Scientist: The target is cytochrome c maturation protein CcmE from the FCB group: MSSNKKVQVKGEWIKEKESTFDVSKSQFTFYMKDDNDQEVKVVYDGAKPNNFEIADAIVIKGRYQDGYFHANEILTKCPSKYEGTSETVKKTL

The starting nanobody, numbered sequentially along its chain, is: EVQLVESGGGLVQAGESLRLSCAASGSISRYEVVGWYRQPPGKQREGVAAILNDGTPNYAESVKGRFAISKANAKNTVYLQMNSLRPEDTAVYYCKVSRGFEKYWGQGTQVTVSS

The two are predicted to dock like this:
Amino acid sequence: MSSNKKVQVKGEWIKEKESTFDVSKSQFTFYMKDDNDQEVKVVYDGAKPNNFEIADAIVIKGRYQDGYFHANEILTKCPSKYEGTSETVKKTL
Amino acid sequence: EVQLVESGGGLVQAGESLRLSCAASGSISRYEVVGWYRQPPGKQREGVAAILNDGTPNYAESVKGRFAISKANAKNTVYLQMNSLRPEDTAVYYCKVSRGFEKYWGQGTQVTVSS
């Protein structure tokens, strides 16, 4: 029997804090504020999502590590016009 | 699923140039990170250069100004122009594309720079 210890964290991107892509590790680092107003440093195995700037909220999936959250998935919640459809994103690409 | 094949490696003298190519079996335009990694002898694999989903090239500090990454989406090919090569650039060079959980690697091409 396997156990899944992945955790989801919902919140908002903190735009005023630095966000960077580390080419050496292929990781995107940013800060978010969770639903309890706690700052979370996030290290994501990928690049900044295209719709990151317009999202109302983000959900990250991964695990807490020593001093940061290691995410392998970012989901963005956009204004209702964009919510629930990747078709809008495809059209802009 | 995409397959990646690198070419263009070899043995060169310090100061010379090489151009690596990575041919993909399918579209590379959908990936968030398209780039090159290298594994020097006895060291961990490290990122060298990447083109992100916004088209921005990113370079490791050790190669900035000497290496240039580019891609040709119509040819499903990514390139690494390596100029002013140094012995410390000796490594197996790997092409990689990734989007979240999706990660695909090439088999690698050897680059050896002698002084």

None of these binders has been made or tested, so every structure and binding effect is a prediction.

Scientist: Claim: the Asn53Val variant, in CDR2, is a better predicted binder than the starting design. Agree or disagree?

Colleague: Disagree; it is expected to bind worse. The mutation trades a polar amide for a greasy branch, but neither design docks convincingly, so the comparison is uncertain and no contacts explain it.

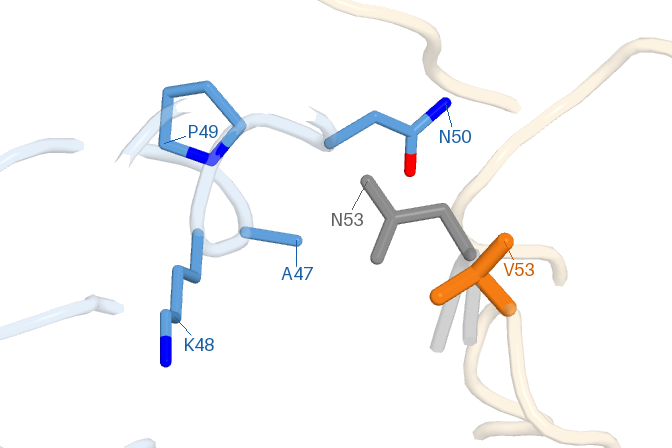
Asn53Val near target Ala47, Lys48, Pro49 and Asn50, with the old side chain gray, the new one orange and target residues blue. These views use one predicted model apiece and draw its polar contacts as dashes; the text goes by what most predictions agree on, which may be fewer bonds.

Scientist: Does Phe101Tyr, in CDR3, push the predicted affinity up or down?

Colleague: Up, by a lot, and this becomes the current lead. The binder now settles into a credible pose, with Tyr101 resting against target Asn72 and the two backbones hydrogen bonding. The added hydroxyl has no evident partner, so why it helps so much is unclear.

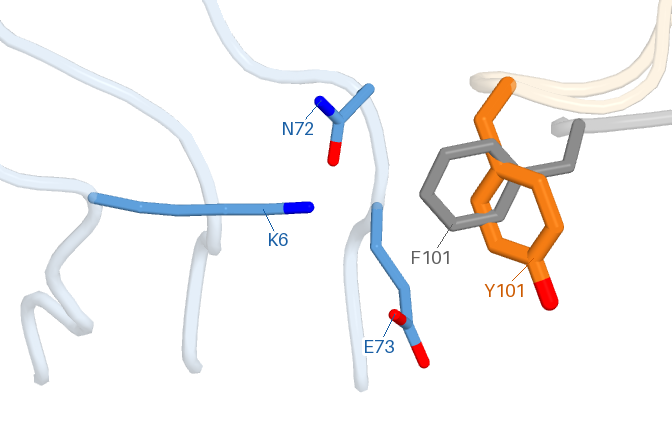
Phe101Tyr with target Lys6, Asn72 and Glu73.

Scientist: With Tyr101 in place, how does Asn53Val alter recognition of the target?

Colleague: Predicted recognition worsens sharply. Binder Asn53 hydrogen bonds to Asn50 and the backbone of Lys48, both in a target loop. Valine's side chain can make neither bond, which probably explains why the variant has no reliable pose.

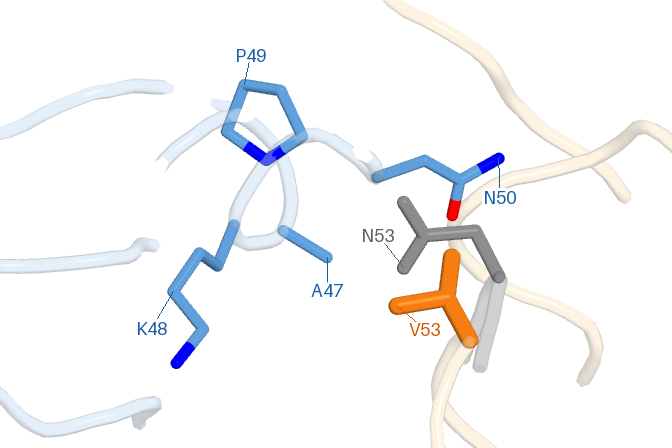
Asn53Val beside target Ala47 through Asn50.

Scientist: What would you anticipate for binding from Tyr101Arg?

Colleague: A predicted improvement, making this the current lead. Arginine keeps tyrosine's backbone bond and packing with target Asn72. It also brings a positive charge near target Lys6, which is normally unfavorable, so these contacts don't account for the gain.

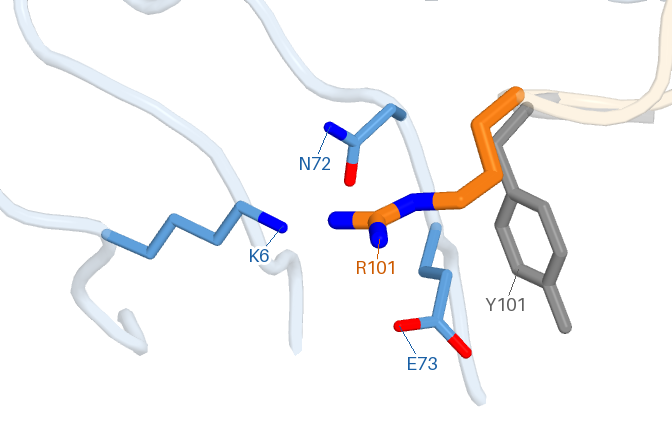
Tyr101Arg with target Lys6, Asn72 and Glu73.

Scientist: Frankly, is Asn53Val bad news now that the binder carries Arg101?

Colleague: Yes, predicted binding suffers badly. The current lead has the same hydrogen bonds from Asn53 to target Lys48 and Asn50, and with valine the pose again becomes uncertain. That loop seems to need a polar partner.

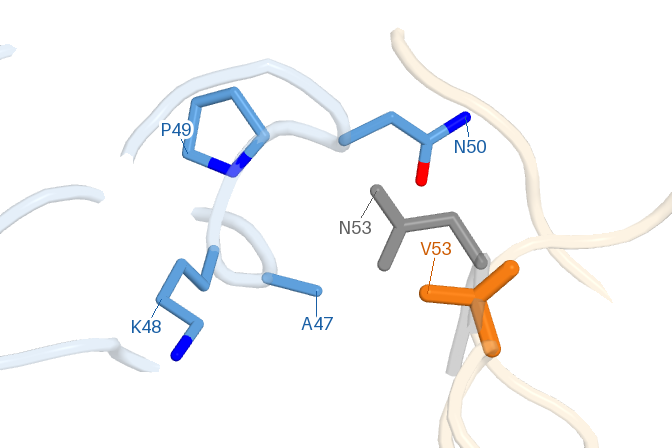
Asn53Val next to target Ala47, Lys48, Pro49 and Asn50.

Scientist: Suppose I claim that Gly100Asp, in CDR3, beats the current lead. Do you agree?

Colleague: I disagree; it is expected to bind far worse. Binder Gly100 makes a backbone-to-backbone hydrogen bond with target Asp45, whereas the variant finds no dependable placement. Aspartate adds bulk where two chains come close, and its charge may also repel Asp45.

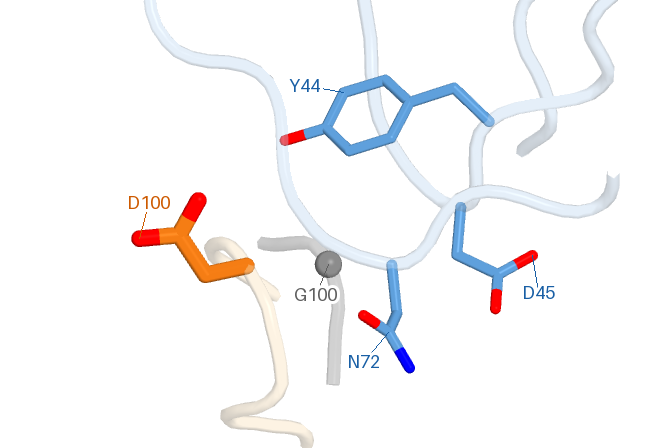
Gly100Asp with target Tyr44, Asp45 and Asn72, the variant laid onto the earlier design's pose.

Scientist: I'd like your view on which way Lys103Glu, also in CDR3, moves affinity.

Colleague: Steeply down, in the prediction. Binder Lys103 lies against target Asp45 and forms a salt bridge with it, while glutamate keeps no lasting contact with the target. Binder Tyr37 also loses its hydrogen bond to the backbone of target Lys25, suggesting that reversing the charge unsettles more than one spot.

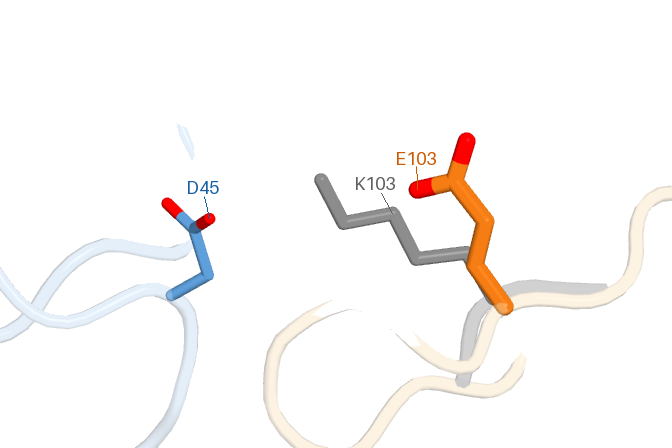
Lys103Glu with target Asp45.

Scientist: How does Gly100Leu change the way the binder recognizes the target?

Colleague: Modelled recognition gets much worse. In place of glycine's backbone bond to target Asp45, there is no trustworthy pose. Leucine is uncharged, so repulsion can't be the whole problem at this position. Crowding, or losing glycine's backbone freedom, could explain both substitutions.

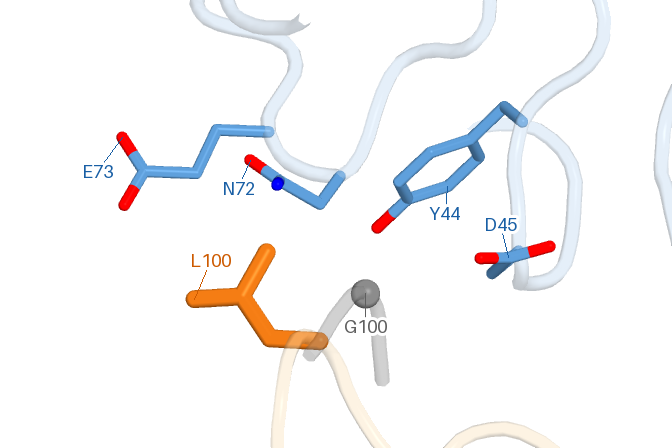
Gly100Leu with target Tyr44, Asp45, Asn72 and Glu73.

Scientist: And what would you expect from Ala50Glu, in CDR2?

Colleague: A large predicted decline. Binder Ala50 only grazes target Val23, yet with glutamate the binder no longer docks convincingly. A light contact needn't mean spare room, and a longer, charged side chain probably fits poorly beside that hydrophobic residue.

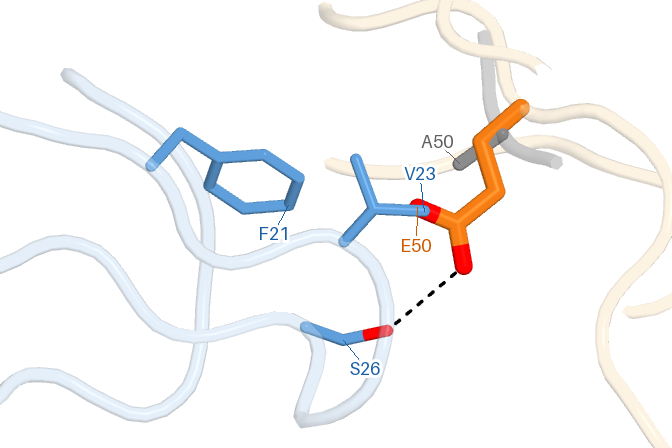
Ala50Glu with target Phe21, Val23 and Ser26.

Scientist: Is Glu32Gly, in CDR1, bad news for binding?

Colleague: Yes, predicted binding falls a long way. Binder Glu32 packs against target Tyr44 and Ala47, hydrogen bonding to the tyrosine and to the alanine's backbone. Glycine has no side chain for either job, which likely explains why no clear pose remains.

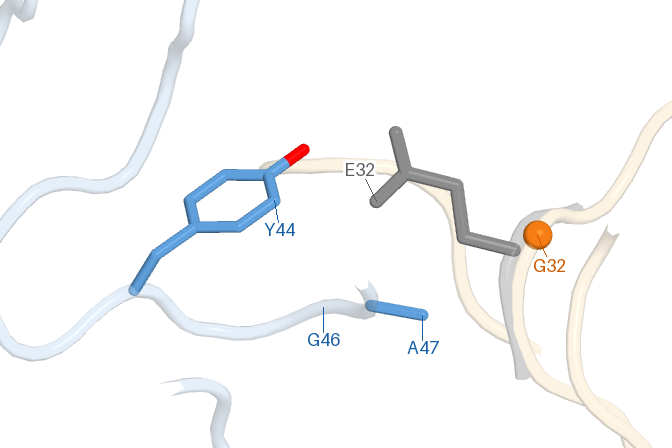
Glu32Gly with target Tyr44, Gly46 and Ala47, the variant overlaid on the earlier design's pose.

Scientist: Here's a claim: Val33Ala, next door in CDR1, improves on the current lead. Agree or disagree?

Colleague: Disagree; it is predicted to bind worse. Binder Val33 sits against target Phe21 and Gly46, while the smaller alanine just brushes target Ala47.

The neighbors rearrange too. Binder Glu32 gives up target Tyr44 and its bond to the Ala47 backbone, instead packing on target Pro49 and bonding to the Asn50 backbone. Binder Arg30 also gains a backbone bond to target Asn50. Valine's bulk apparently helps hold CDR1 in register, and the new contacts don't compensate.

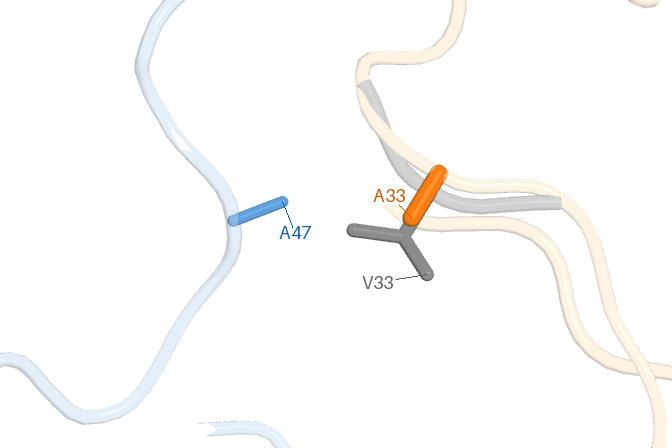
Val33Ala with target Ala47, the old binder laid onto the new pose.

Scientist: Would Gly100Asn send affinity up or down?

Colleague: Down, as modelled. Asparagine hydrogen bonds to target Tyr44 and the Ile74 backbone and leans on target Glu73, while binder Asn53 gains packing against target Asn50.

But glycine's backbone bond to target Asp45 goes. So do the bonds from binder Glu32, Tyr37 and Arg101 to the backbones of target Ala47, Lys25 and Asn72, respectively. Accommodating even this neutral, polar side chain seems to cost more than it returns.

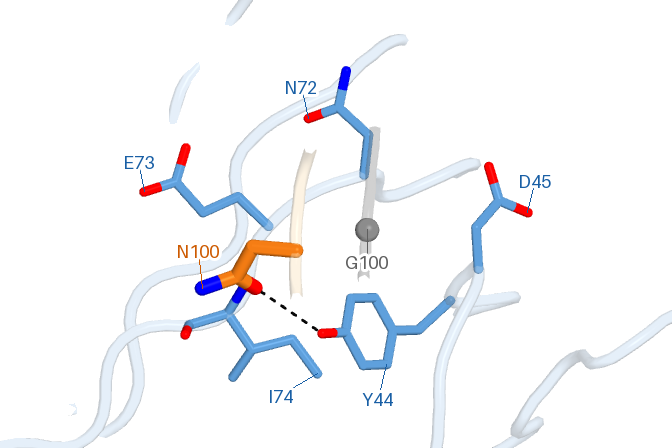
Gly100Asn with target Tyr44, Asp45, Asn72, Glu73 and Ile74.

Scientist: What does Gly100Lys do to recognition?

Colleague: Predicted recognition worsens greatly. A positive charge might seem suited to target Asp45, but the variant has no settled pose to replace glycine's backbone pairing with it. Acidic, basic, greasy and neutral polar replacements all lose, which points to space or backbone shape as the constraint.

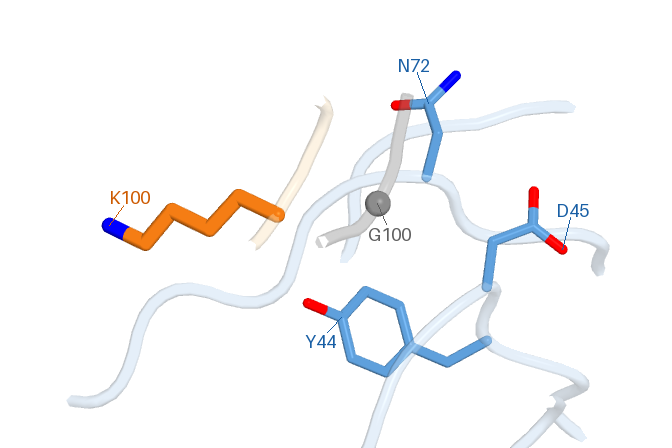
Gly100Lys with target Tyr44, Asp45 and Asn72.

Scientist: What outcome would you anticipate for Tyr59Lys, in CDR2?

Colleague: Essentially no predicted change, so the current lead stays. Tyrosine and lysine each make only glancing contact with target Val23. Tolerating such different chemistry suggests that this position is peripheral to the interface.

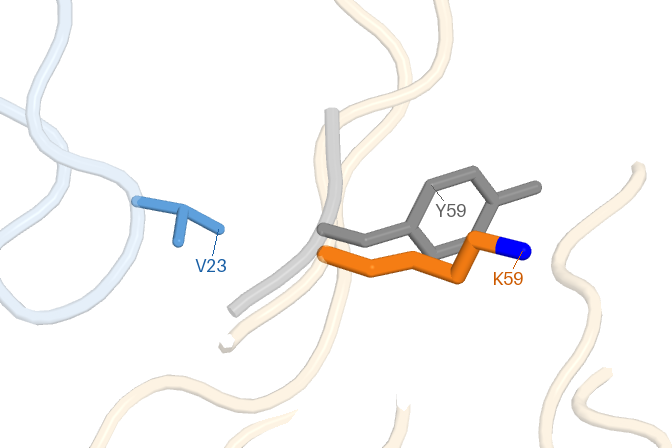
Tyr59Lys with target Val23.

Scientist: Tell me straight, does Arg101Thr hurt binding?

Colleague: Yes, heavily, according to the prediction. Binder Arg101 packs against target Asn72 and pairs with its backbone, while threonine leaves the docking uncertain. Removing the like charge near target Lys6 is no rescue. A short, branched side chain may be unable to support the contact as tyrosine and arginine do.

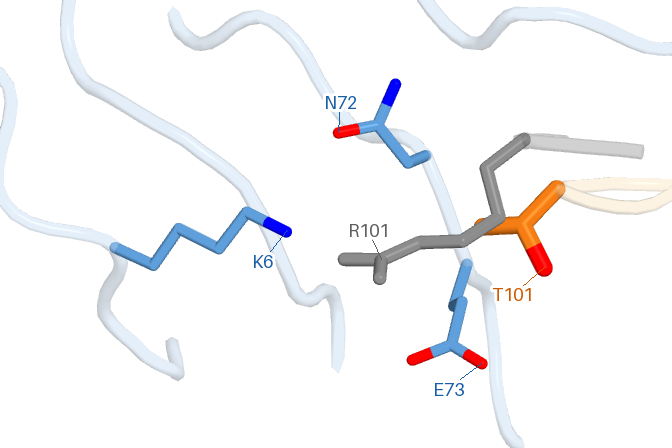
Arg101Thr with target Lys6, Asn72 and Glu73.

Scientist: Say I claim that Leu52Ile, in CDR2, is a better binder than the current lead. Do you agree?

Colleague: No, it is expected to bind far worse. Both isomers pack against target Phe21 and Ala47, but with isoleucine, binder Asn53 loses its hydrogen bond to target Asn50. Branching closer to the backbone may nudge that neighbor out of position.

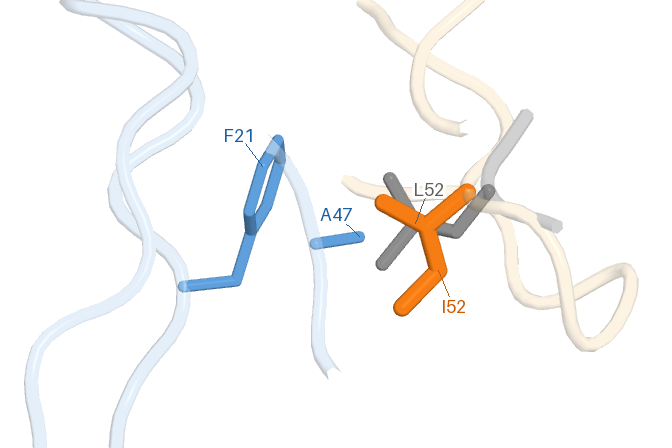
Leu52Ile with target Phe21 and Ala47.

Scientist: In your opinion, does Arg99Lys, in CDR3, raise or lower affinity?

Colleague: It raises the predicted affinity, and the variant becomes the current lead. Both side chains are positive, and both only skim target Tyr44 and Asp45. The slimmer lysine may let the loop sit more comfortably, though its own contacts don't show why it is better.

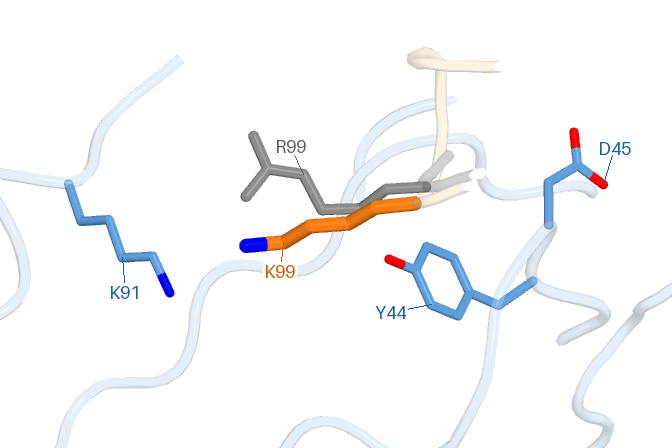
Arg99Lys with target Tyr44, Asp45 and Lys91.

Scientist: With Lys99 in place, how does Arg101Phe affect recognition?

Colleague: Predicted recognition becomes much worse. In the current lead, binder Arg101 is still near target Lys6, but it packs against target Asn72 and Glu73 and forms a salt bridge with the latter. Phenylalanine keeps only the backbone bond to Asn72, and binder Glu32 loses its packing on target Ala47. Taken with tyrosine and threonine, this suggests that position 101 favors a long side chain with a polar tip.

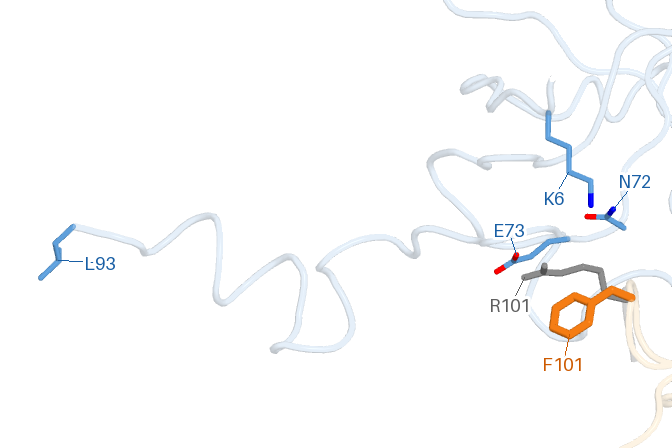
Arg101Phe with target Lys6, Asn72, Glu73 and Leu93.

Scientist: Which design comes out best overall?

Colleague: The one carrying Arg99Lys and Phe101Arg, the latter reached by way of tyrosine. It has a confidently modelled interface and is predicted to bind far better than the starting design.

Its sequence is: EVQLVESGGGLVQAGESLRLSCAASGSISRYEVVGWYRQPPGKQREGVAAILNDGTPNYAESVKGRFAISKANAKNTVYLQMNSLRPEDTAVYYCKVSKGREKYWGQGTQVTVSS

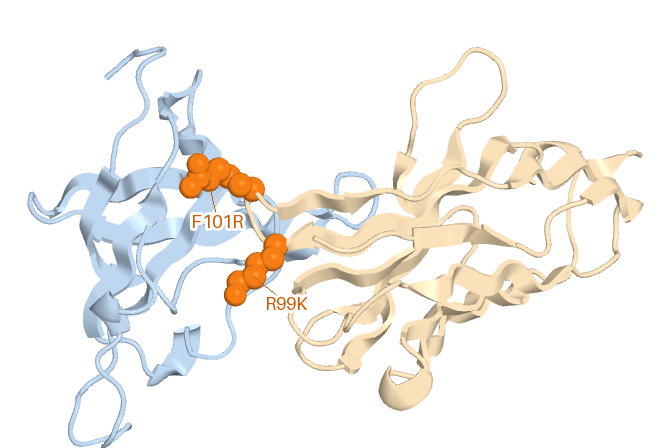
The final complex, with the target pale blue, the binder pale orange and side chains that differ from the start as orange spheres.

Scientist: So what does this target want from a binder?

Colleague: In CDR3, the predictions favor glycine at 100, whose backbone bonds to target Tyr44 and Asp45, flanked by lysine at 99 and arginine at 101. That arginine engages target Asn72 and Glu73, while a positive side chain at 103 pairs with target Asp45.

Along the target stretch from Tyr44 to Asn50, they favor hydrogen-bonding side chains, supplied by binder Glu32 and Asn53. Target Phe21 takes hydrophobic packing from binder Val33 and Leu52. Binder Asn58 also packs on target Phe21 and Val23, and framework Tyr37 and Gly47 bond to the target's Ser24 to Ser26 segment, though no variant probes those three binder positions.

The predictions argue against adding a side chain at binder position 100, glutamate at 50 or 103, trimming 32 or 33, isoleucine at 52, valine at 53, and threonine or phenylalanine at 101. Position 59 appears more forgiving, at least of lysine.